The target is a bacterial periplasmic protein.

Target sequence: MKKVVIFMGFVIFASANPSYEIPPSDTTTAYVEVISDELMQECIKIYNEAKWLEQDLNSEFVNQYSSYEVDKYNQKVRKYSQMIEWFNLNCANKQSKSACKAANKLNEKNGLPLQNCN

Starting minibinder: QSVSKSDSFFNSSYDQELEAQLRIYEKAIKNAKKLIESSDDDDDALEALEYLLERLERLREIIERRRRQ

Predicted starting complex, target first:
Amino acid sequence: MKKVVIFMGFVIFASANPSYEIPPSDTTTAYVEVISDELMQECIKIYNEAKWLEQDLNSEFVNQYSSYEVDKYNQKVRKYSQMIEWFNLNCANKQSKSACKAANKLNEKNGLPLQNCN
Amino acid sequence: QSVSKSDSFFNSSYDQELEAQLRIYEKAIKNAKKLIESSDDDDDALEALEYLLERLERLREIIERRRRQ
């Protein structure tokens, strides 16, 4: 049958991961520590991947009677918690000379669209 | 999102991130408690529950401090 009939019962949201974006900054501090662009690249990676994992964790169905499924979910939650803790320690409320270029380096490495840094 | 009536204070992206984290820990805790109820002293689920309750407690303390500001 034509594509139209197949799509009536299904909307497939094959959402490729969006581009890596610079984390938002908290505007309540007057001084912002500067970190290297290399550390900022890791910060951007961890922030975005934690957000994607968060979306998965929030939407994932877990069979509460399956020890396997519950354990797998809890392993992801532990990974998520560790990523957030690392980000809070190393990245929160910090800036770098060229965070936009650091994000684009990640996007280029992963074949994702680049952003205009100018 | 099942939140208390003070949730109107959460209007920054950082506050929204804290709420998303809260929802994830609550979901994981609910799953672990249900498994423990149905499968009699699953040691892995008990260990996970202890971890998750500690994380939730710390997160609630952060949220409460921000609400008082």

All structures and binding effects described here are computed, not measured.

## Variant 1: F10Y

F10, in the binder's first helix, makes no lasting contact with the target. The F10Y variant is predicted to bind about as well as the starting design, which remains the running best. The tyrosine rests against target P23 and F87, while binder Y25 loses its packing against target S81 and binder Y51 its hydrogen bond to that serine. These changes may offset one another, or simply matter little.

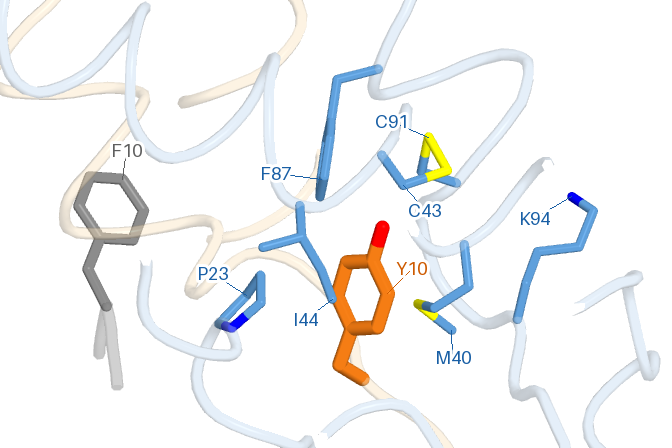
F10Y near target P23 and F87, with the old binder overlaid on the new pose, the old side chain gray, the new one orange and target residues blue. In every panel, a dashed line is a polar contact in that particular model; the description keeps to bonds found in a majority of the models.

## Variant 2: A48E

A48, in the binder's third helix, sits against target N74. The sequence containing A48E is predicted to bind far more loosely. The glutamate keeps that contact and forms a salt bridge with target R78, while binder Y51 loses its hydrogen bond to target S81. The site probably suits a small side chain, and a charge pair does not repay the extra bulk.

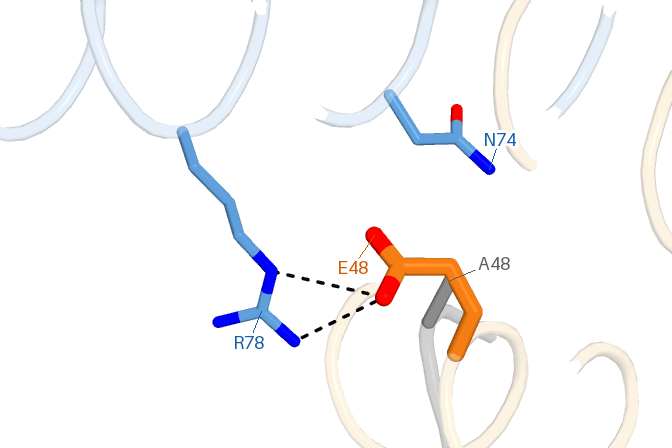
A48E with target N74 and R78.

## Variant 3: Q21I

Q21, in the binder's second helix, lies against target Y80. With Q21I present, the binder's hold is expected to loosen greatly. Isoleucine touches target Y80 and I84, while binder Y25 and Y51 lose the same contacts with target S81 as in the harmless F10Y variant. The contacts therefore leave the drop unexplained, though a branched, nonpolar side chain may fit poorly here.

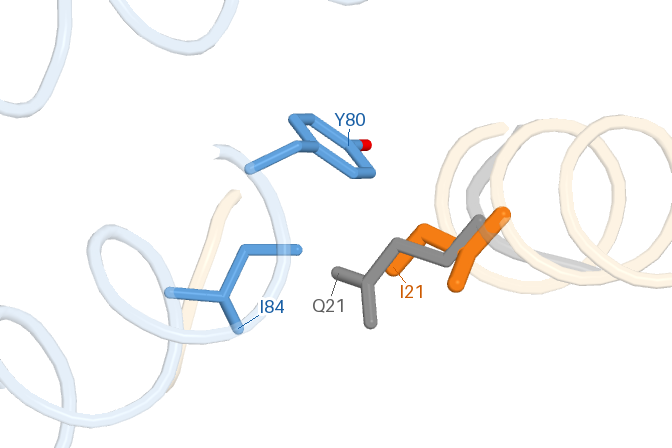
Q21I with target Y80 and I84.

## Variant 4: Y51H

Y51, in the binder's third helix, leans on target R78 and hydrogen-bonds to target S81. Compared with the running best, Y51H is predicted to reduce affinity sharply. Histidine makes no stable contact, the binder shifts, and its A48 leaves target N74. The smaller ring is probably too short to cover this surface.

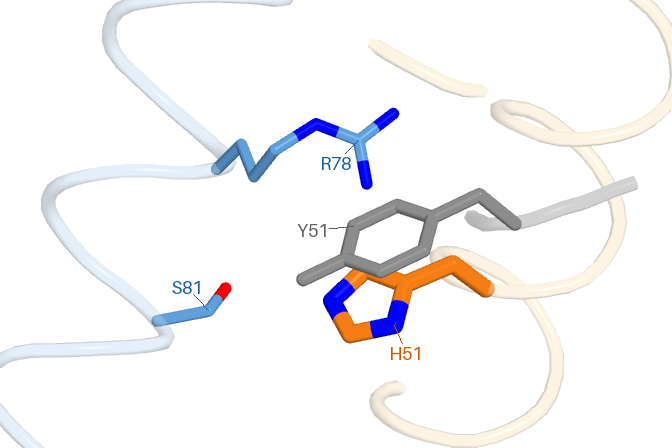
Y51H with target R78 and S81.

## Variant 5: N31K

N31, in the binder's second helix, nestles among target V62, Q64 and V70 and hydrogen-bonds to Q64. Predicted binding by the N31K variant trails that of the running best by a wide margin. No reliable bound arrangement emerges, so its contacts are unknown. A long, charged lysine plausibly cannot fit where a compact, neutral amide sits between valines.

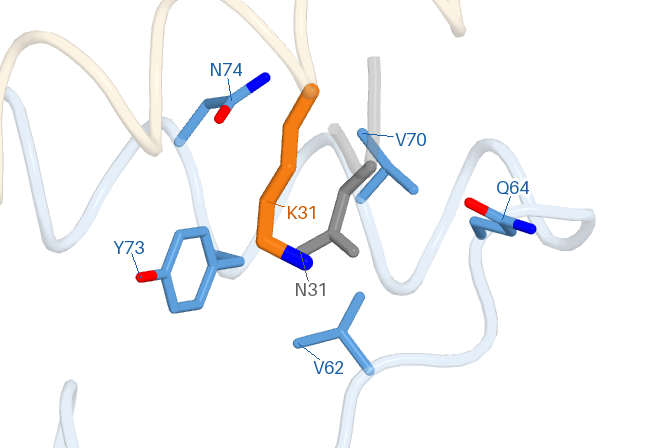
N31K with target V62, Q64, V70, Y73 and N74.

## Variant 6: A20H

A20, in the binder's second helix, touches target E54. As far as predicted binding goes, A20H is detrimental. Histidine still touches E54, but the binder moves and its E17 comes against target K51. The ring may need more room than the original arrangement allows.

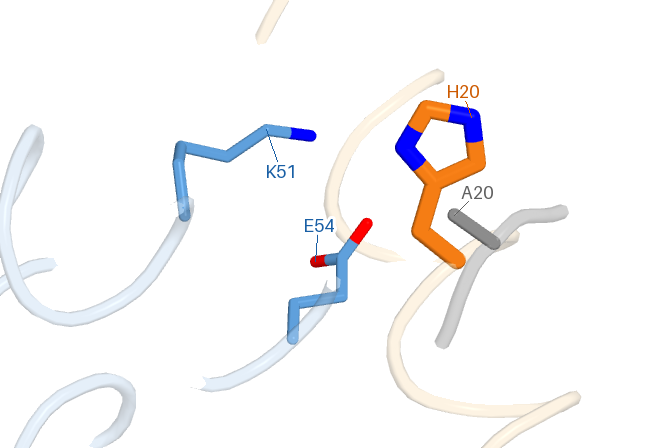
A20H with target K51 and E54.

## Variant 7: K34P

K34, in the binder's second helix, lies along target Q64 and Y65. The K34P variant is predicted to be a weaker binder than the running best. Proline touches both residues, but the binder repositions: its N31 loses target V70 and the hydrogen bond to target Q64, and its S38 loses target Y65. Proline lacks the backbone NH that a helix needs, so it likely distorts this stretch.

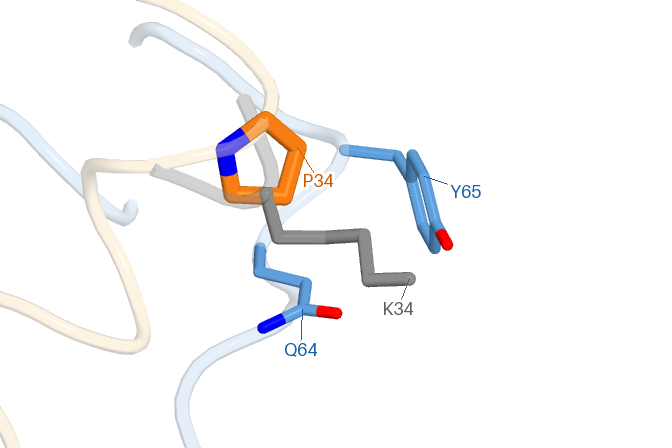
K34P with target Q64 and Y65.

## Variant 8: R55E

R55, in the binder's third helix, hydrogen-bonds to target S81 and forms a salt bridge with target E85. The sequence containing R55E is predicted to bind more loosely. Glutamate only grazes S81, and the binder shifts, bringing its F10 against target F87 and weakening the ties of its Y25 and Y51 to S81. The likely cause is the charge reversal, which removes the attraction to E85.

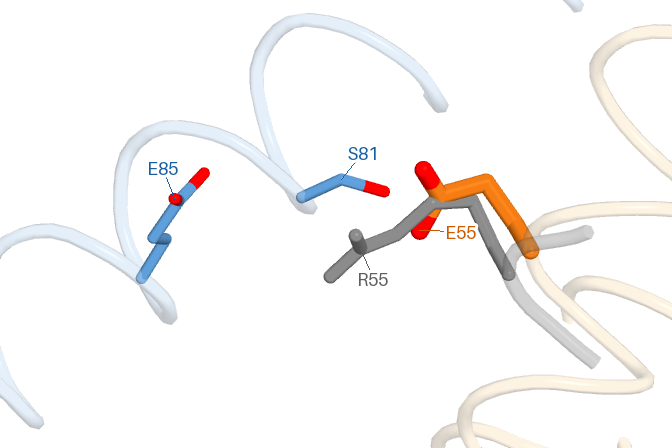
R55E with target S81 and E85.

## Variant 9: L35M

L35, in the binder's second helix, fits against target Y65, S67 and V70. With L35M present, the binder's hold is expected to loosen. Methionine keeps these contacts and adds target S66, but binder N31 loses target V62 and its hydrogen bond to target Q64, and binder S38 loses target Y65. Leucine's shape seems to seat its neighbours better than the longer, more flexible chain does.

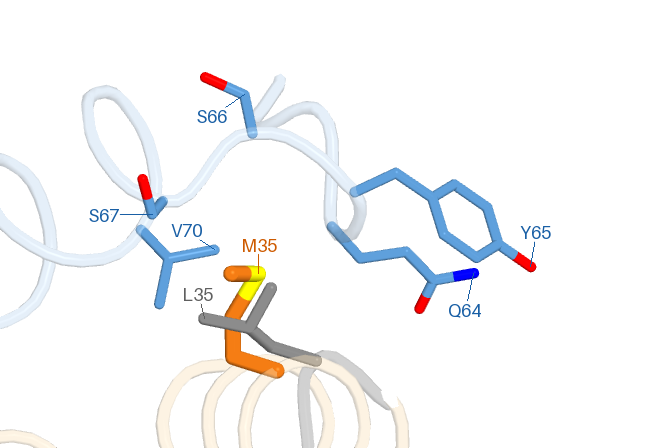
L35M with target Q64, Y65, S66, S67 and V70.

## Variant 10: R58S

R58, in the binder's third helix, only brushes target E85. Compared with the running best, R58S is predicted to reduce affinity. Serine makes no lasting contact. Charges attract without close packing, so the arginine may help even from a distance; serine is also less favorable in a helix.

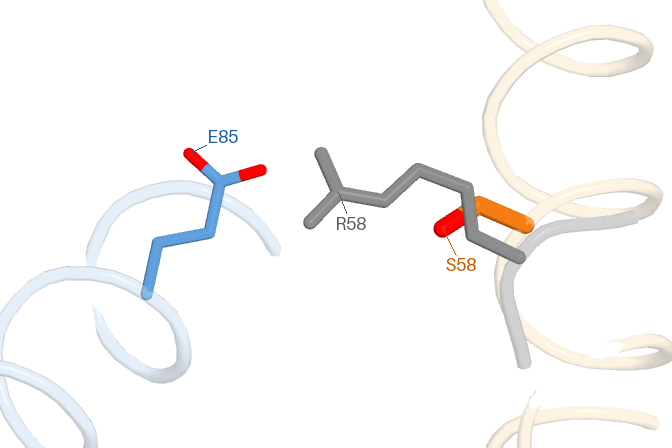
R58S with target E85.

## Variant 11: Y51W

Y51W replaces the binder tyrosine that leans on target R78 and hydrogen-bonds to target S81. Predicted binding by this variant surpasses that of the running best, and Y51W is carried forward. Tryptophan spreads over target V77, R78 and S81 without the hydrogen bond, while binder Y25 stops packing against S81. Together with Y51H, this suggests that a broad aromatic surface matters more here than the hydroxyl.

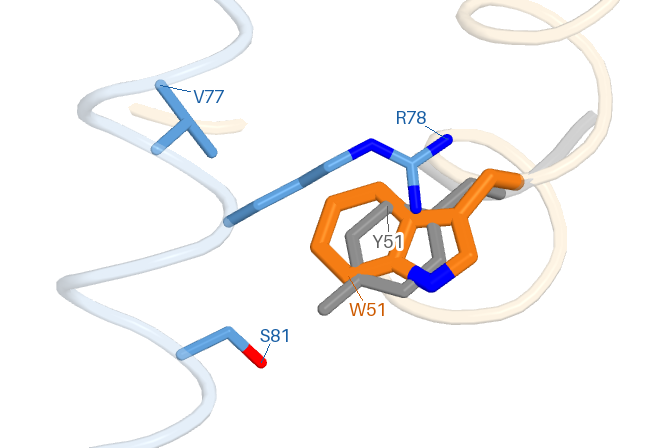
Y51W with target V77, R78 and S81.

## Variant 12: S12K

S12, in a binder loop, has no persistent contact with the target. As far as predicted binding goes, S12K is neutral, and the Y51W design remains the running best. The binder shifts, but lysine finds no stable partner either, which probably explains why the added charge matters so little.

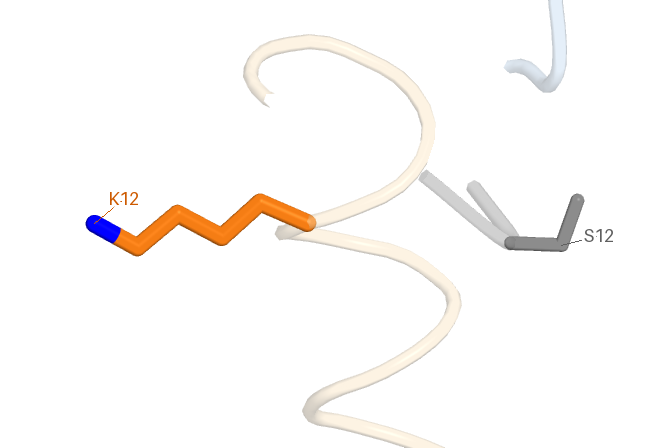
S12K, with the old binder overlaid on the new pose and no target residue near enough to draw.

## Variant 13: Y25R

Y25, in the binder's second helix, rests on target V77 and hydrogen-bonds to target S81. The Y25R variant is predicted to be a much weaker binder than the running best. Its placement on the target is too uncertain to read contacts from. A flexible, charged arginine is probably a poor replacement for a ring on this partly nonpolar surface.

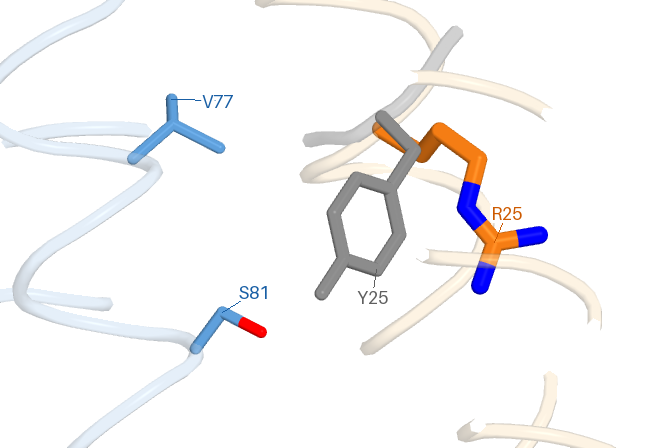
Y25R with target V77 and S81, the variant overlaid on the earlier design's pose.

## Variant 14: A48H

A48H puts a ring in place of the binder alanine that sits against target N74. This sequence is predicted to bind far more loosely. Histidine touches and hydrogen-bonds to target N74 and R78, but the binder is displaced. Its F10 gains target S25 and its A28 gains target V77, while its N31 stops packing against target Q64 and its K34 and L35 lose target Y65. As with A48E, bulk is the likely problem: local gains come at the expense of the wider fit.

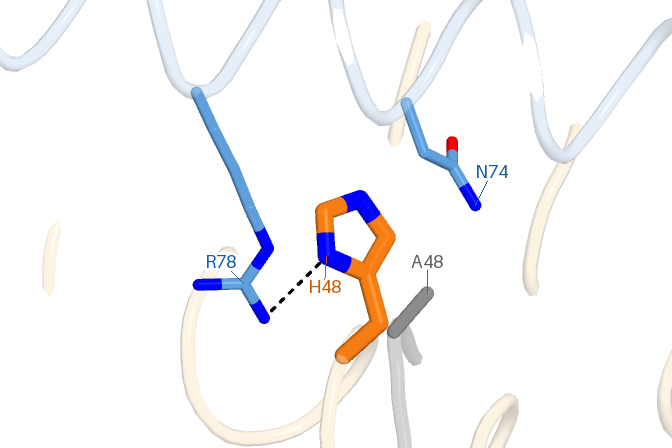
A48H with target N74 and R78.

## Variant 15: L35S

L35S shortens the binder leucine that meets target Y65, S67 and V70. With this substitution present, the binder's hold is expected to loosen. Serine reaches only V70, although binder F9 gains a contact with target F87. The small polar group likely leaves the patch underfilled, and L35M suggests that shape counts as well as hydrophobicity.

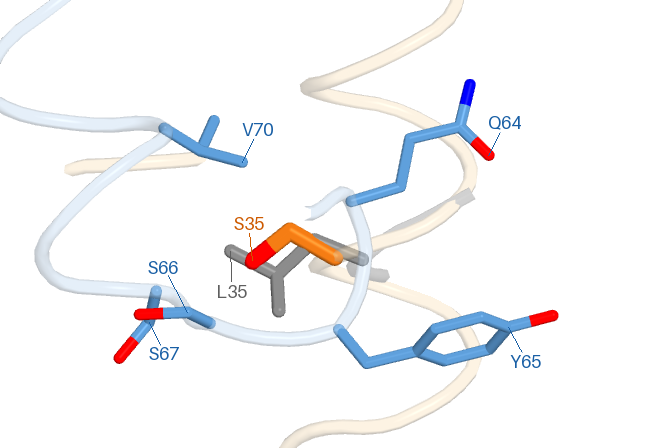
L35S with target Q64, Y65, S66, S67 and V70.

## Variant 16: F9M

F9, in the binder's first helix, has no regular partner on the target. F9M is predicted to preserve affinity, and the running best stays unchanged. The binder moves, but methionine makes no lasting contact either, so this position appears to contribute little.

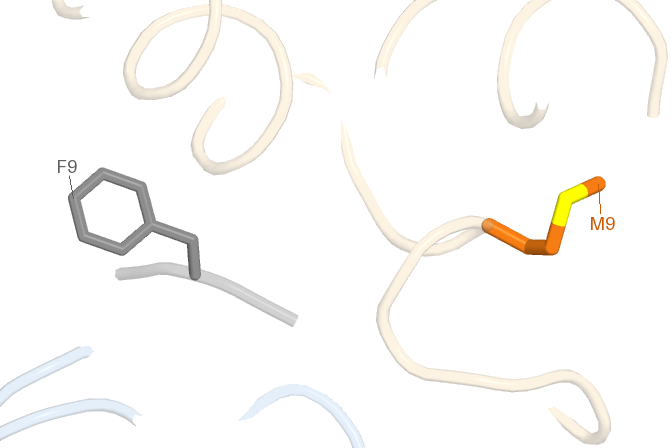
F9M, with the old binder overlaid on the new pose and no target residue near enough to draw.

## Variant 17: K27F

K27, in the binder's second helix, hydrogen-bonds to the backbone of target L57 and E60 and lies against target Y73. Predicted binding by the K27F variant resembles that of the running best, and the substitution is not kept. The binder shifts, and phenylalanine settles against target V62 and Y73. Nonpolar packing seems to compensate for the lost hydrogen bonds.

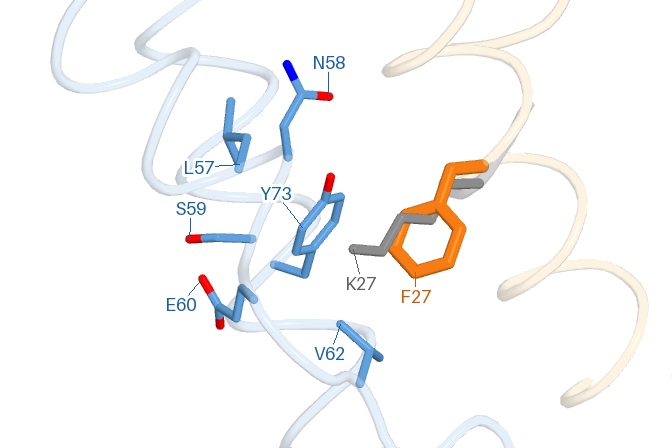
K27F with target L57, N58, S59, E60, V62 and Y73.

## Variant 18: Y25H

Y25H puts a smaller ring in place of the binder tyrosine that touches target V77 and hydrogen-bonds to target S81. As far as predicted binding goes, it is beneficial, and this variant becomes the running best. Histidine keeps the hydrogen bond and lies against target Y80 and S81.

The binder also shifts. Its Y14 hydrogen-bonds to target N88 and touches target A92, and its E17 packs against target Y47, while its A20 leaves target E54 and its Q21 leaves target Y80. A compact polar ring, unlike arginine, may let the helix settle more favorably while still engaging S81.

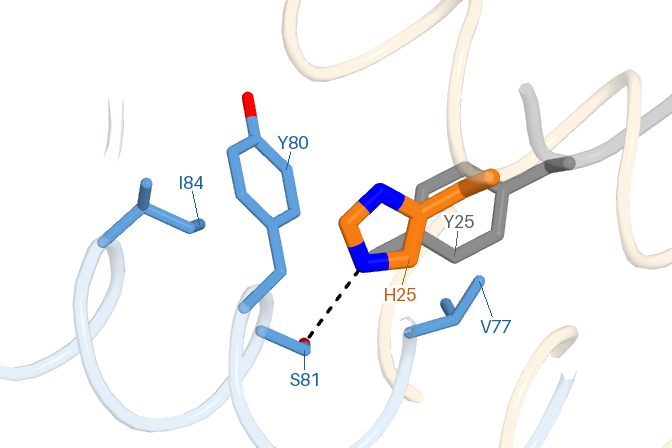
Y25H with target V77, Y80, S81 and I84.

## The final design

The best design overall carries Y51W and Y25H. It is predicted to bind far better than the starting design, with a confidently modelled interface.

Final sequence: QSVSKSDSFFNSSYDQELEAQLRIHEKAIKNAKKLIESSDDDDDALEALEWLLERLERLREIIERRRRQ

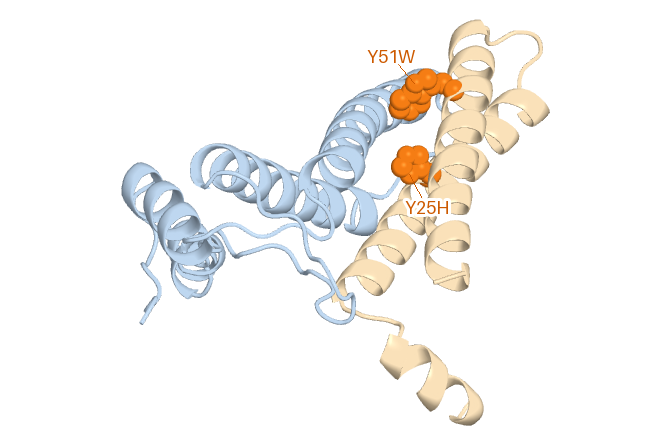
The final complex, with the target pale blue, the binder pale orange and the side chains that differ from the start as orange spheres.

## What this target wants from a binder

The predictions favor a binder whose second and third helices cover the target surface from V62 to N88. Around target V77 to S81, they favor a broad aromatic side chain at binder position 51 and a compact, hydrogen-bonding ring at position 25. Binder I24 and A28 supply nonpolar contact with target V77 nearby, though neither is tested by substitution.

Around target V62 to V70, they favor a small amide at binder position 31, leucine at 35 and an unbroken helix through 34. Glutamine is preferred to isoleucine at binder position 21, where it finally touches target I84 and hydrogen-bonds to target N88. Positive charge is favored at binder positions 55 and 58, both of which form salt bridges with target E85 in the final model. Binder position 27 accepts lysine or phenylalanine, and positions 9, 10 and 12 tolerate the substitutions tried.

The predictions argue against enlarging the binder's alanines at 20 and 48, shrinking the ring at 51, placing long positive side chains at 25 or 31, and putting proline at 34 or negative charge at 55. They favor a new contact only when the rest of the interface stays well seated.